User: One residue stands out on this target: a histidine on a helix, which in the starting model meets a tyrosine, a leucine and two histidines of the binder. What are the two proteins?

Expert: The target is a tetratricopeptide repeat protein from Streptomyces, built of paired helices; the sequence may be one domain of it. The binder is a nanobody. Everything here, structures and outcomes alike, comes from computer prediction, not from experiment.

User: Here are the sequences, numbered sequentially along each chain rather than by an antibody scheme.
Target: MLSRHNLASALARQGEHAEAARLLQQALDDHARVLGVTHPHTLASRDSLGLALDAMGEHAEAVRLHRQTLDDRIRVLGSNHPATSTSRHILASALARMGEREEAVRLATTDPR
Starting binder: QVQLQESGGGLVQAGGSLRLSCAVSGSIVSIYNMDWYRQAPGKQRELVASLDTDGGTLYADSVKGRFTITRDNAKNTVYLQMNSLKPEDTAVYYCHALNLYDYGEYGPEHYWGQGTQVTVSS

Predicted complex (target, then binder):
């Protein structure tokens, strides 16, 4: 589980985003099946997949995954949880890269920490 | 262990300038999304400026055109240049780092500095 995330991180640092996305898609599918769709590891895999997709220029799909993960974390963990804060920053970054600056600033500004 | 240390805060008159510094130790600054936040008494912490790993910037409307975030990789430091300061800029300013490609169990780890006080007198 963590070893695929670690390999994906190394691949991403080397610019191998397509391979990172493939591994993260596998991890996401396995976590969702074994652990459940809102399990912390499943949510982490979904955010990580969105980051890899955004790096590949698939910005709309990345934003979709990050919104879904943010909504799930708010519901499961609450708005003030560190993982929910991570989701907001990730989504804000993706929106800013698409030129949606007003939403990006609003999301990052609601960080309770 | 990653640590963020802010410096450069202080008392300044309205219209003045300050430069805040955030020195990063225990890691390389260039791999992080680096942010400055601020929090005034009785208010929510708010984003001031953000600098991504590719050099893209994002500013709150209240500081746009007056504040500039930059990074010096050789000094492993992020700066916030604050010009045309107003009393409403009075706050504790926090440096924040997030490595979006460090895929941990709950996503990337947040790192925060302890903050530096900026006070703008009228």
């Amino acid at each position: 589980m963590l070893s695929r995330h670690n390999l994906a991180s190394a691949l991403a640092r080397q610019g191998e985003h397509a391979e990172a996305a493939r591994l993260l898609q596998q991890a996401l599918d396995d976590h969702a099946r074994v652990l459940g769709v809102t399990h912390p590891h499943t949510l982490a895999s979904r955010d990580s997949l969105g980051l890899a997709l955004d790096a590949m220029g698939e910005h709309a799909e990345a934003v979709r995954l990050h919104r879904q993960t943010l909504d799930d974390r708010i519901r499961v963990l609450g708005s003030n949880h560190p993982a929910t804060s991570t989701s907001r920053h990730i989504l804000a970054s993706a929106l800013a890269r698409m030129g949606e600056r007003e939403e990006a600033v609003r999301l990052a500004t609601t960080d309770p920490r | 262990q990653v640590q963020l240390q802010e410096s450069g805060g202080g008392l300044v008159q309205a219209g003045g300038s300050l430069r805040l510094s955030c020195a990063v130790s225990g890691s390389i600054v260039s791999i992080y999304n680096m942010d400055w936040y601020r929090q005034a008494p009785g208010k929510q912490r708010e984003l001031v400026a953000s600098l991504d790993t590719d050099g893209g910037t994002l500013y709150a409307d209240s500081v746009k055109g007056r504040f500039t975030i930059t990074r010096d990789n050789a000094k492993n430091t992020v700066y916030l240049q604050m010009n045309s300061l107003k009393p409403e800029d009075t706050a504790v300013y926090y440096c924040h780092a997030l490595n979006l490609y460090d895929y941990g169990e709950y996503g990337p780890e947040h790192y925060w500095g302890q903050g530096t006080q900026v006070t703008v007198s009228s």
So the histidine is the target's His89. The binder's Tyr37, His96, Leu98 and His110 meet it. Where does the rest of the binder sit?

Expert: Tyr103, in the long CDR3 loop, fills a pocket between target helices. In CDR2, Asp54 forms a salt bridge with the target's Arg97, and Leu58 covers the aliphatic part of the surface near Arg101. The starting binder is the first parent sequence.

User: The first candidate puts valine in place of Tyr103. The tyrosine nestles among the target's Ala8, Ser9, Leu24, Ser48 and Leu51, and its backbone hydrogen-bonds to Ser9. What happens?

Expert: The mutation is predicted to impair binding, so the parent sequence stays. The model finds no dependable placement for the valine. A likely reason is that valine is too small, and lacks the ring, to fill this pocket.

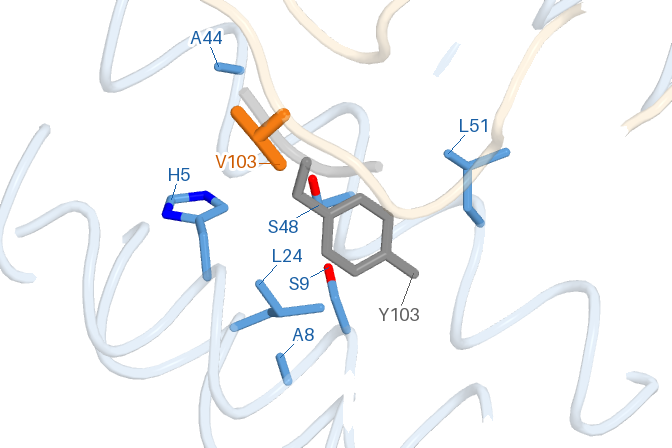
Valine in place of Tyr103, near the target's His5, Ala8, Ser9, Leu24, Ala44, Ser48 and Leu51; old side chain gray, new one orange, target residues blue. Each close-up shows one of several predicted models, with close polar atoms joined by dashes; the text follows the consensus of the predictions, so the two can differ.

User: Next, leucine in place of Tyr106, further along CDR3. The tyrosine only grazes the target's Ala44 and Arg73.

Expert: The modelled interface holds about level, and the parent sequence is kept. Leucine grazes the same two residues. With so little contact before or after, side-chain identity probably matters little here.

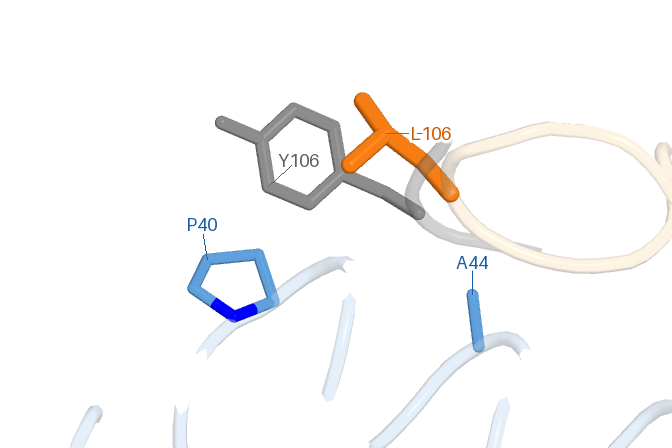
Leucine in place of Tyr106, with the target's Pro40 and Ala44.

User: Now tyrosine in place of Leu98, the CDR3 leucine that rests against the target's His89.

Expert: This candidate is far inferior by the score, and the parent sequence stands. No reliable pose emerges. The spot is perhaps too tight for a large ring with a polar hydroxyl.

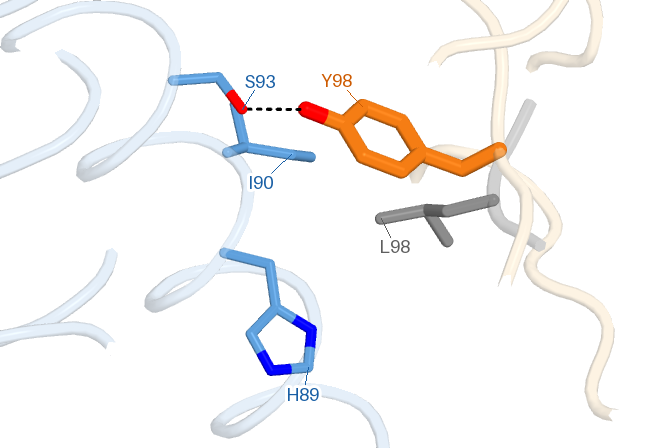
Tyrosine in place of Leu98, with the target's His89, Ile90 and Ser93.

User: The next candidate carries three mutations: glutamate in place of Asp35 in CDR1, valine in place of Leu58 in CDR2, and leucine in place of Tyr103. Asp35 brushes the target's His89, Leu58 covers Arg101, Ala104 and Val105, and Tyr103 still fills its pocket.

Expert: Together they are predicted to destabilize the complex badly, and the parent sequence remains. None of the three new residues is placed with confidence. Two greasy contacts are trimmed at once, which may explain the drop, but the shares can't be separated.

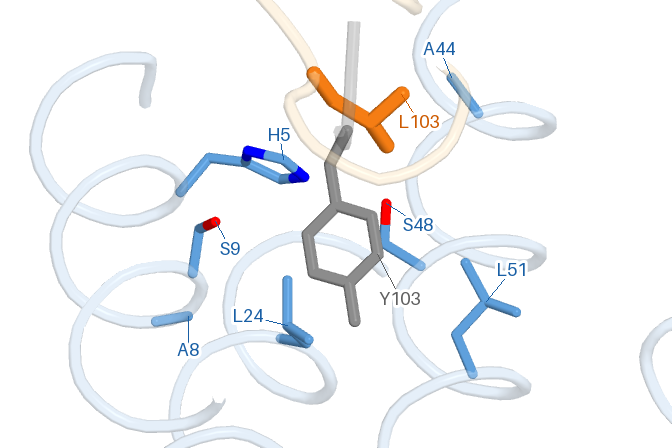
Leucine in place of Tyr103, near the target's His5, Ala8, Ser9, Leu24, Ala44, Ser48 and Leu51.

User: What about isoleucine in place of Thr57, in CDR2, with asparagine in place of Leu98? Thr57 brushes the target's Arg101; Leu98 lies on His89.

Expert: The modelled interface deteriorates sharply, so the parent sequence is unchanged. Neither new side chain settles. Asparagine gives up leucine's greasy surface, a plausible cause, though the change at 57 may contribute.

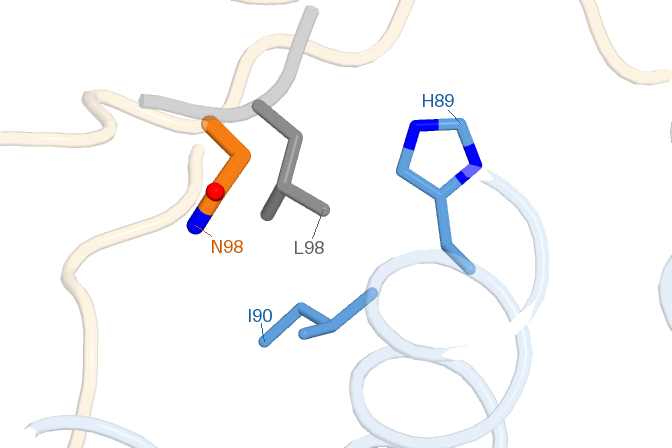
Asparagine in place of Leu98, with the target's His89 and Ile90.

User: Then glutamine in place of His110, near the end of CDR3. The histidine hydrogen-bonds to the target's Thr86 and leans on Thr86 and His89.

Expert: This one is predicted to improve binding and becomes the parent sequence. Glutamine hydrogen-bonds to the target's Ser85 instead. Nearby, Tyr37 now reaches Ala108, Leu98 reaches Ile90, and the binder's Lys64 no longer crowds the like-charged Arg101. An uncharged amide probably suits this hydroxyl-lined edge.

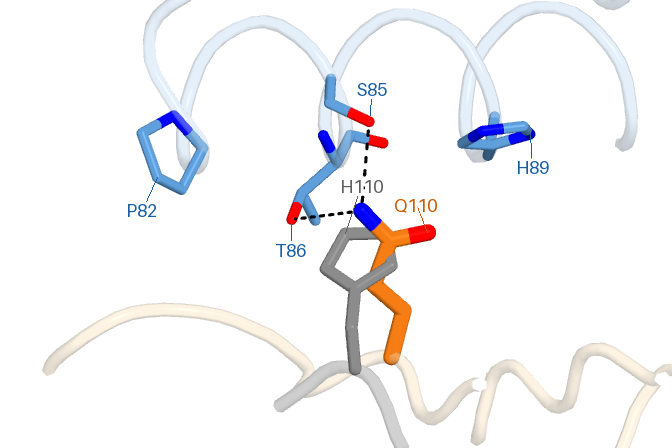
Glutamine in place of His110, with the target's Pro82, Ser85, Thr86 and His89.

User: On that parent, phenylalanine replaces Leu98 and methionine replaces Tyr103. Leu98 touches the target's His89 and Ile90. Tyr103 sits in its pocket, now also against Ala12, with backbone hydrogen bonds to His5 and Ser9.

Expert: The pair is inferior by the score, and the parent sequence holds. Phenylalanine keeps both contacts, but methionine meets only His5 and Ala44, and the whole pose shifts. Losing the pocket-filling ring is a likely factor, though two mutations came together.

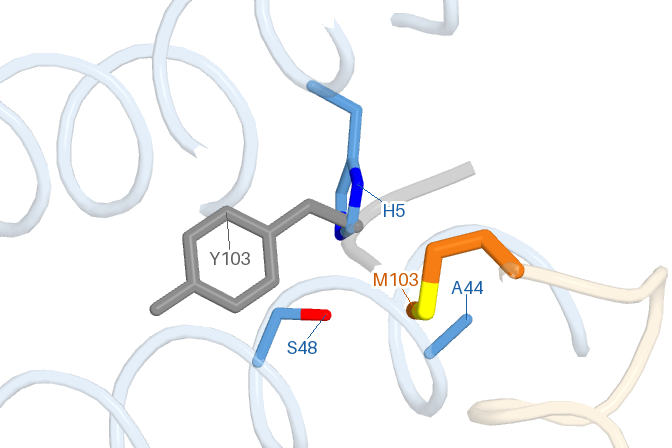
Methionine in place of Tyr103, the old binder laid onto the new pose, with the target's His5, Ala44 and Ser48.

User: The next candidate has isoleucine in place of Leu98 and glutamate in place of Tyr101. Leu98 touches the target's His89 and Ile90; Tyr101, also in CDR3, just reaches Ser9.

Expert: It is predicted to stabilize the complex, and it becomes the parent sequence. Isoleucine only skims Thr86 and His89, and glutamate still just reaches Ser9. Elsewhere, Tyr37's side chain gains a hydrogen bond to the backbone of Ala108. The local contacts don't explain the gain or say which mutation earns it.

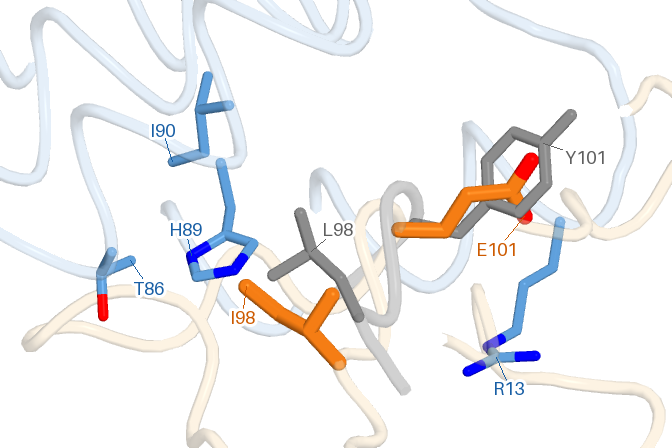
Isoleucine in place of Leu98 and glutamate in place of Tyr101, with the target's Arg13, Thr86, His89 and Ile90.

User: Three at once again: tyrosine in place of Leu58, glutamate in place of Tyr103, and alanine in place of Tyr106. Leu58 lies on the target's Arg101 and Val105, Tyr103 fills its pocket, and Tyr106 rests on His41.

Expert: Predicted binding is severely impaired, and the parent sequence stays. No trustworthy placement is found for any of them. A charged glutamate in a mostly greasy pocket is a likely culprit, but the other two can't be cleared.

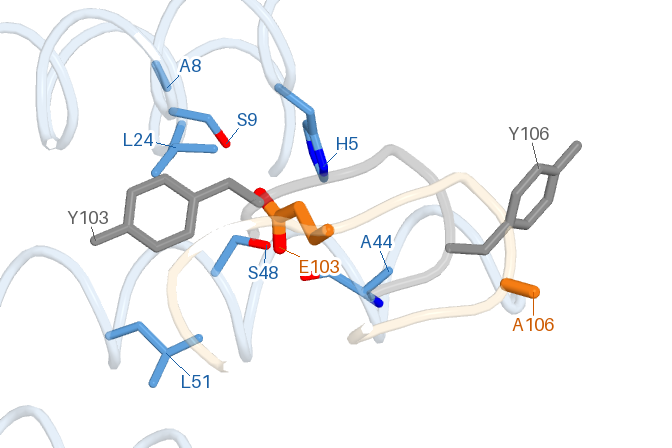
Glutamate in place of Tyr103 and alanine in place of Tyr106, laid onto the earlier pose, with the target's His5, Ala8, Ser9, Leu24, Ala44, Ser48 and Leu51.

User: A single mutation next: glutamine in place of Asn33, in CDR1. The asparagine just reaches the target's Ser93.

Expert: The modelled interface deteriorates, so the parent sequence is retained. Glutamine does gain a hydrogen bond to Ser93, yet Tyr37 loses both its hydrogen bond and its packing at Ala108. The longer side chain may disturb the fit around it.

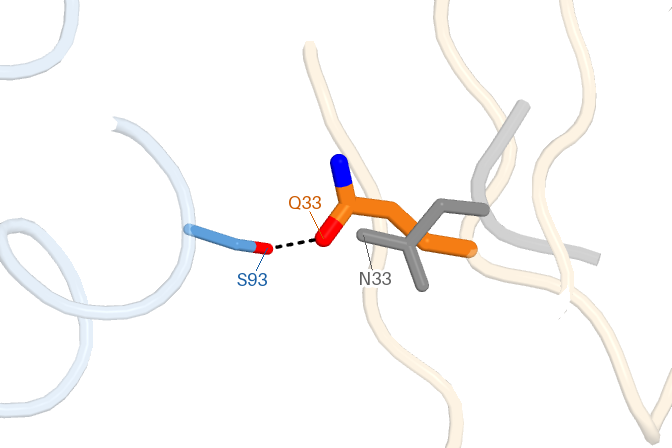
Glutamine in place of Asn33, with the target's Ser93.

User: And histidine in place of Gln110, the starting residue put back? The glutamine now hydrogen-bonds to the target's Ser85 and Thr86 and lies against His89.

Expert: The reversal is predicted to impair binding, and the parent sequence keeps its glutamine. Histidine bonds to Thr86 but not Ser85. Glutamine's reach to both hydroxyls may be its advantage.

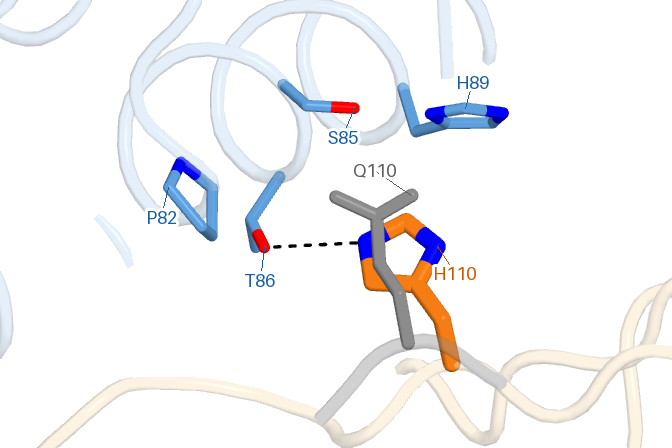
Histidine in place of Gln110, with the target's Pro82, Ser85, Thr86 and His89.

User: How does isoleucine fare in place of Leu100, in mid-CDR3, where the leucine lies against the target's Ile90?

Expert: It is far inferior by the score, and the parent sequence survives. Isoleucine leans on Leu51 instead, and Tyr37 loses its hydrogen bond to Ala108. The two side chains are equally greasy and differ only in branching, so shape may matter, but the contacts don't account for so large a drop.

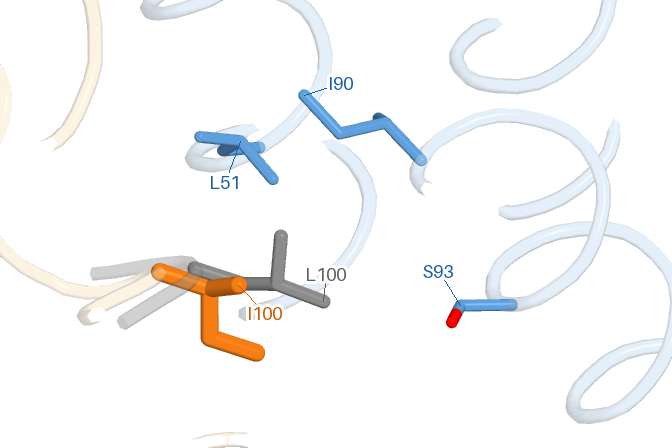
Isoleucine in place of Leu100, with the target's Leu51, Ile90 and Ser93.

User: Valine in place of Glu101? The glutamate just reaches the target's Ser9.

Expert: The mutation is predicted to destabilize the complex strongly, leaving the parent sequence as it is. Valine skims Ser9 and Ala12, while hydrogen bonds from Tyr37 to Ala108 and from Gln110 to Ser85 disappear. Loss of the negative charge is the plainest chemical difference, though no contact shows why it should matter so much.

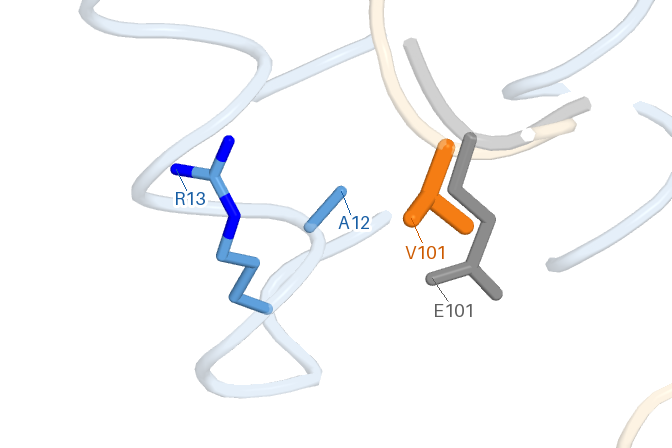
Valine in place of Glu101, with the target's Ala12 and Arg13.

User: Next, proline in place of Gly104, beside the pocket tyrosine. The glycine's backbone hydrogen-bonds to the target's His5.

Expert: This candidate is superior by the score and becomes the parent sequence. The bond to His5 goes, as does Tyr37's to Ala108, but the binder's Asp102 now forms a salt bridge with the target's Arg13. Proline is stiffer than glycine, which may help hold the loop in shape.

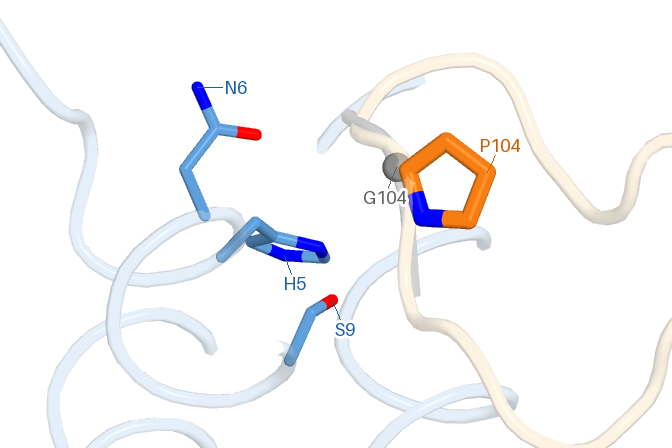
Proline in place of Gly104, with the target's His5, Asn6 and Ser9.

User: Another triple: serine in place of Ile31 in CDR1, alanine in place of Asp102, and lysine in place of Glu109. Asp102 has that salt bridge with Arg13; the other two have no steady contact with the target.

Expert: The modelled interface improves, and this becomes the parent sequence. The salt bridge is lost, and alanine only skims Ser9 and Leu51. In return, Tyr37 regains its bond to Ala108, Leu47's backbone bonds to Thr109, and Tyr106 rests on His41. That salt bridge is evidently not essential in the model, but no single mutation can claim the gain.

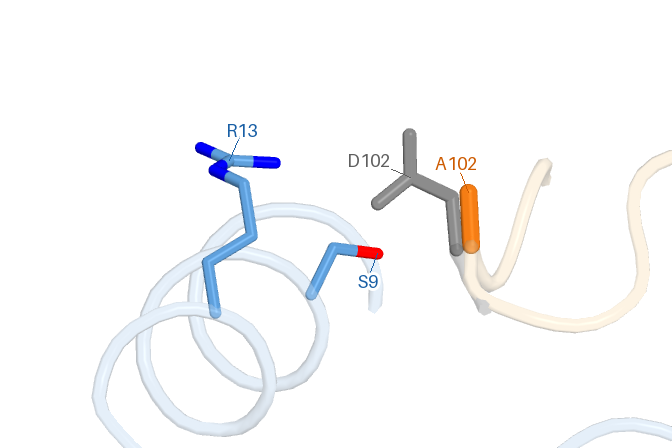
Alanine in place of Asp102, with the target's Ser9 and Arg13.

User: Now glutamine in place of Asn33, leucine in place of Ile98, and aspartate in place of Ala102. Asn33 now hydrogen-bonds to the target's Ser93, Ile98 skims Thr86 and His89, and Ala102 skims Ser9 and Leu51.

Expert: The trio is predicted to impair binding, so the parent sequence stands. Glutamine keeps the bond to Ser93 and leucine regains His89 and Ile90, but aspartate only brushes Arg13, without the salt bridge. The contacts don't single out a cause.

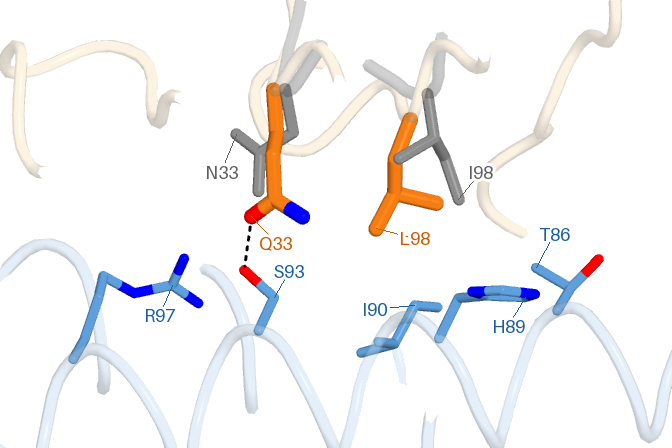
Glutamine in place of Asn33 and leucine in place of Ile98, with the target's Thr86, His89, Ile90, Ser93 and Arg97.

User: Which sequence is the overall best?

Expert: The parent sequence that came out of the serine, alanine and lysine triple. It is predicted to bind far better than the starting binder.
Final binder: QVQLQESGGGLVQAGGSLRLSCAVSGSIVSSYNMDWYRQAPGKQRELVASLDTDGGTLYADSVKGRFTITRDNAKNTVYLQMNSLKPEDTAVYYCHAINLEAYPEYGPKQYWGQGTQVTVSS

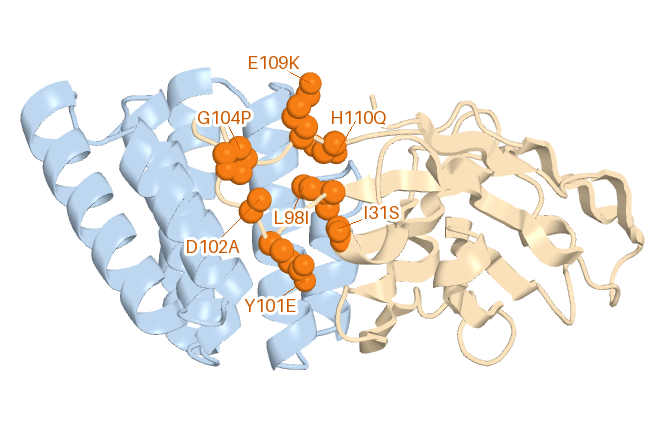
The whole final complex, target pale blue and binder pale orange, with side chains that differ from the start as orange spheres.

User: What does this target want from a binder?

Expert: Above all, the predictions favor an aromatic ring at 103 for the pocket lined by the target's Ala8, Leu24 and Leu51. Valine fails there alone; leucine, methionine and glutamate fail only in company.

Near His89, position 98 favors a compact aliphatic side chain. Tyrosine does badly alone, asparagine and phenylalanine in combinations, and the choice between isoleucine and leucine stays open. Position 100 favors leucine over isoleucine.

At the polar edge, glutamine at 110 is preferred to histidine in both directions, and asparagine at 33 to the longer glutamine. Glutamate at 101 clearly beats valine, and proline at 104 beats glycine. Position 106 tolerates leucine in the one single test.

Leucine at 58 covers the surface near Arg101, though its replacements were tried only in groups. Asp52 and Asp54 both pair with Arg97 in the final model; acids suit that positive charge, but neither was varied. What to avoid, then, is shrinking or charging the pocket residue, putting bulk or polarity at 98, and trusting one added hydrogen bond or salt bridge to improve the whole.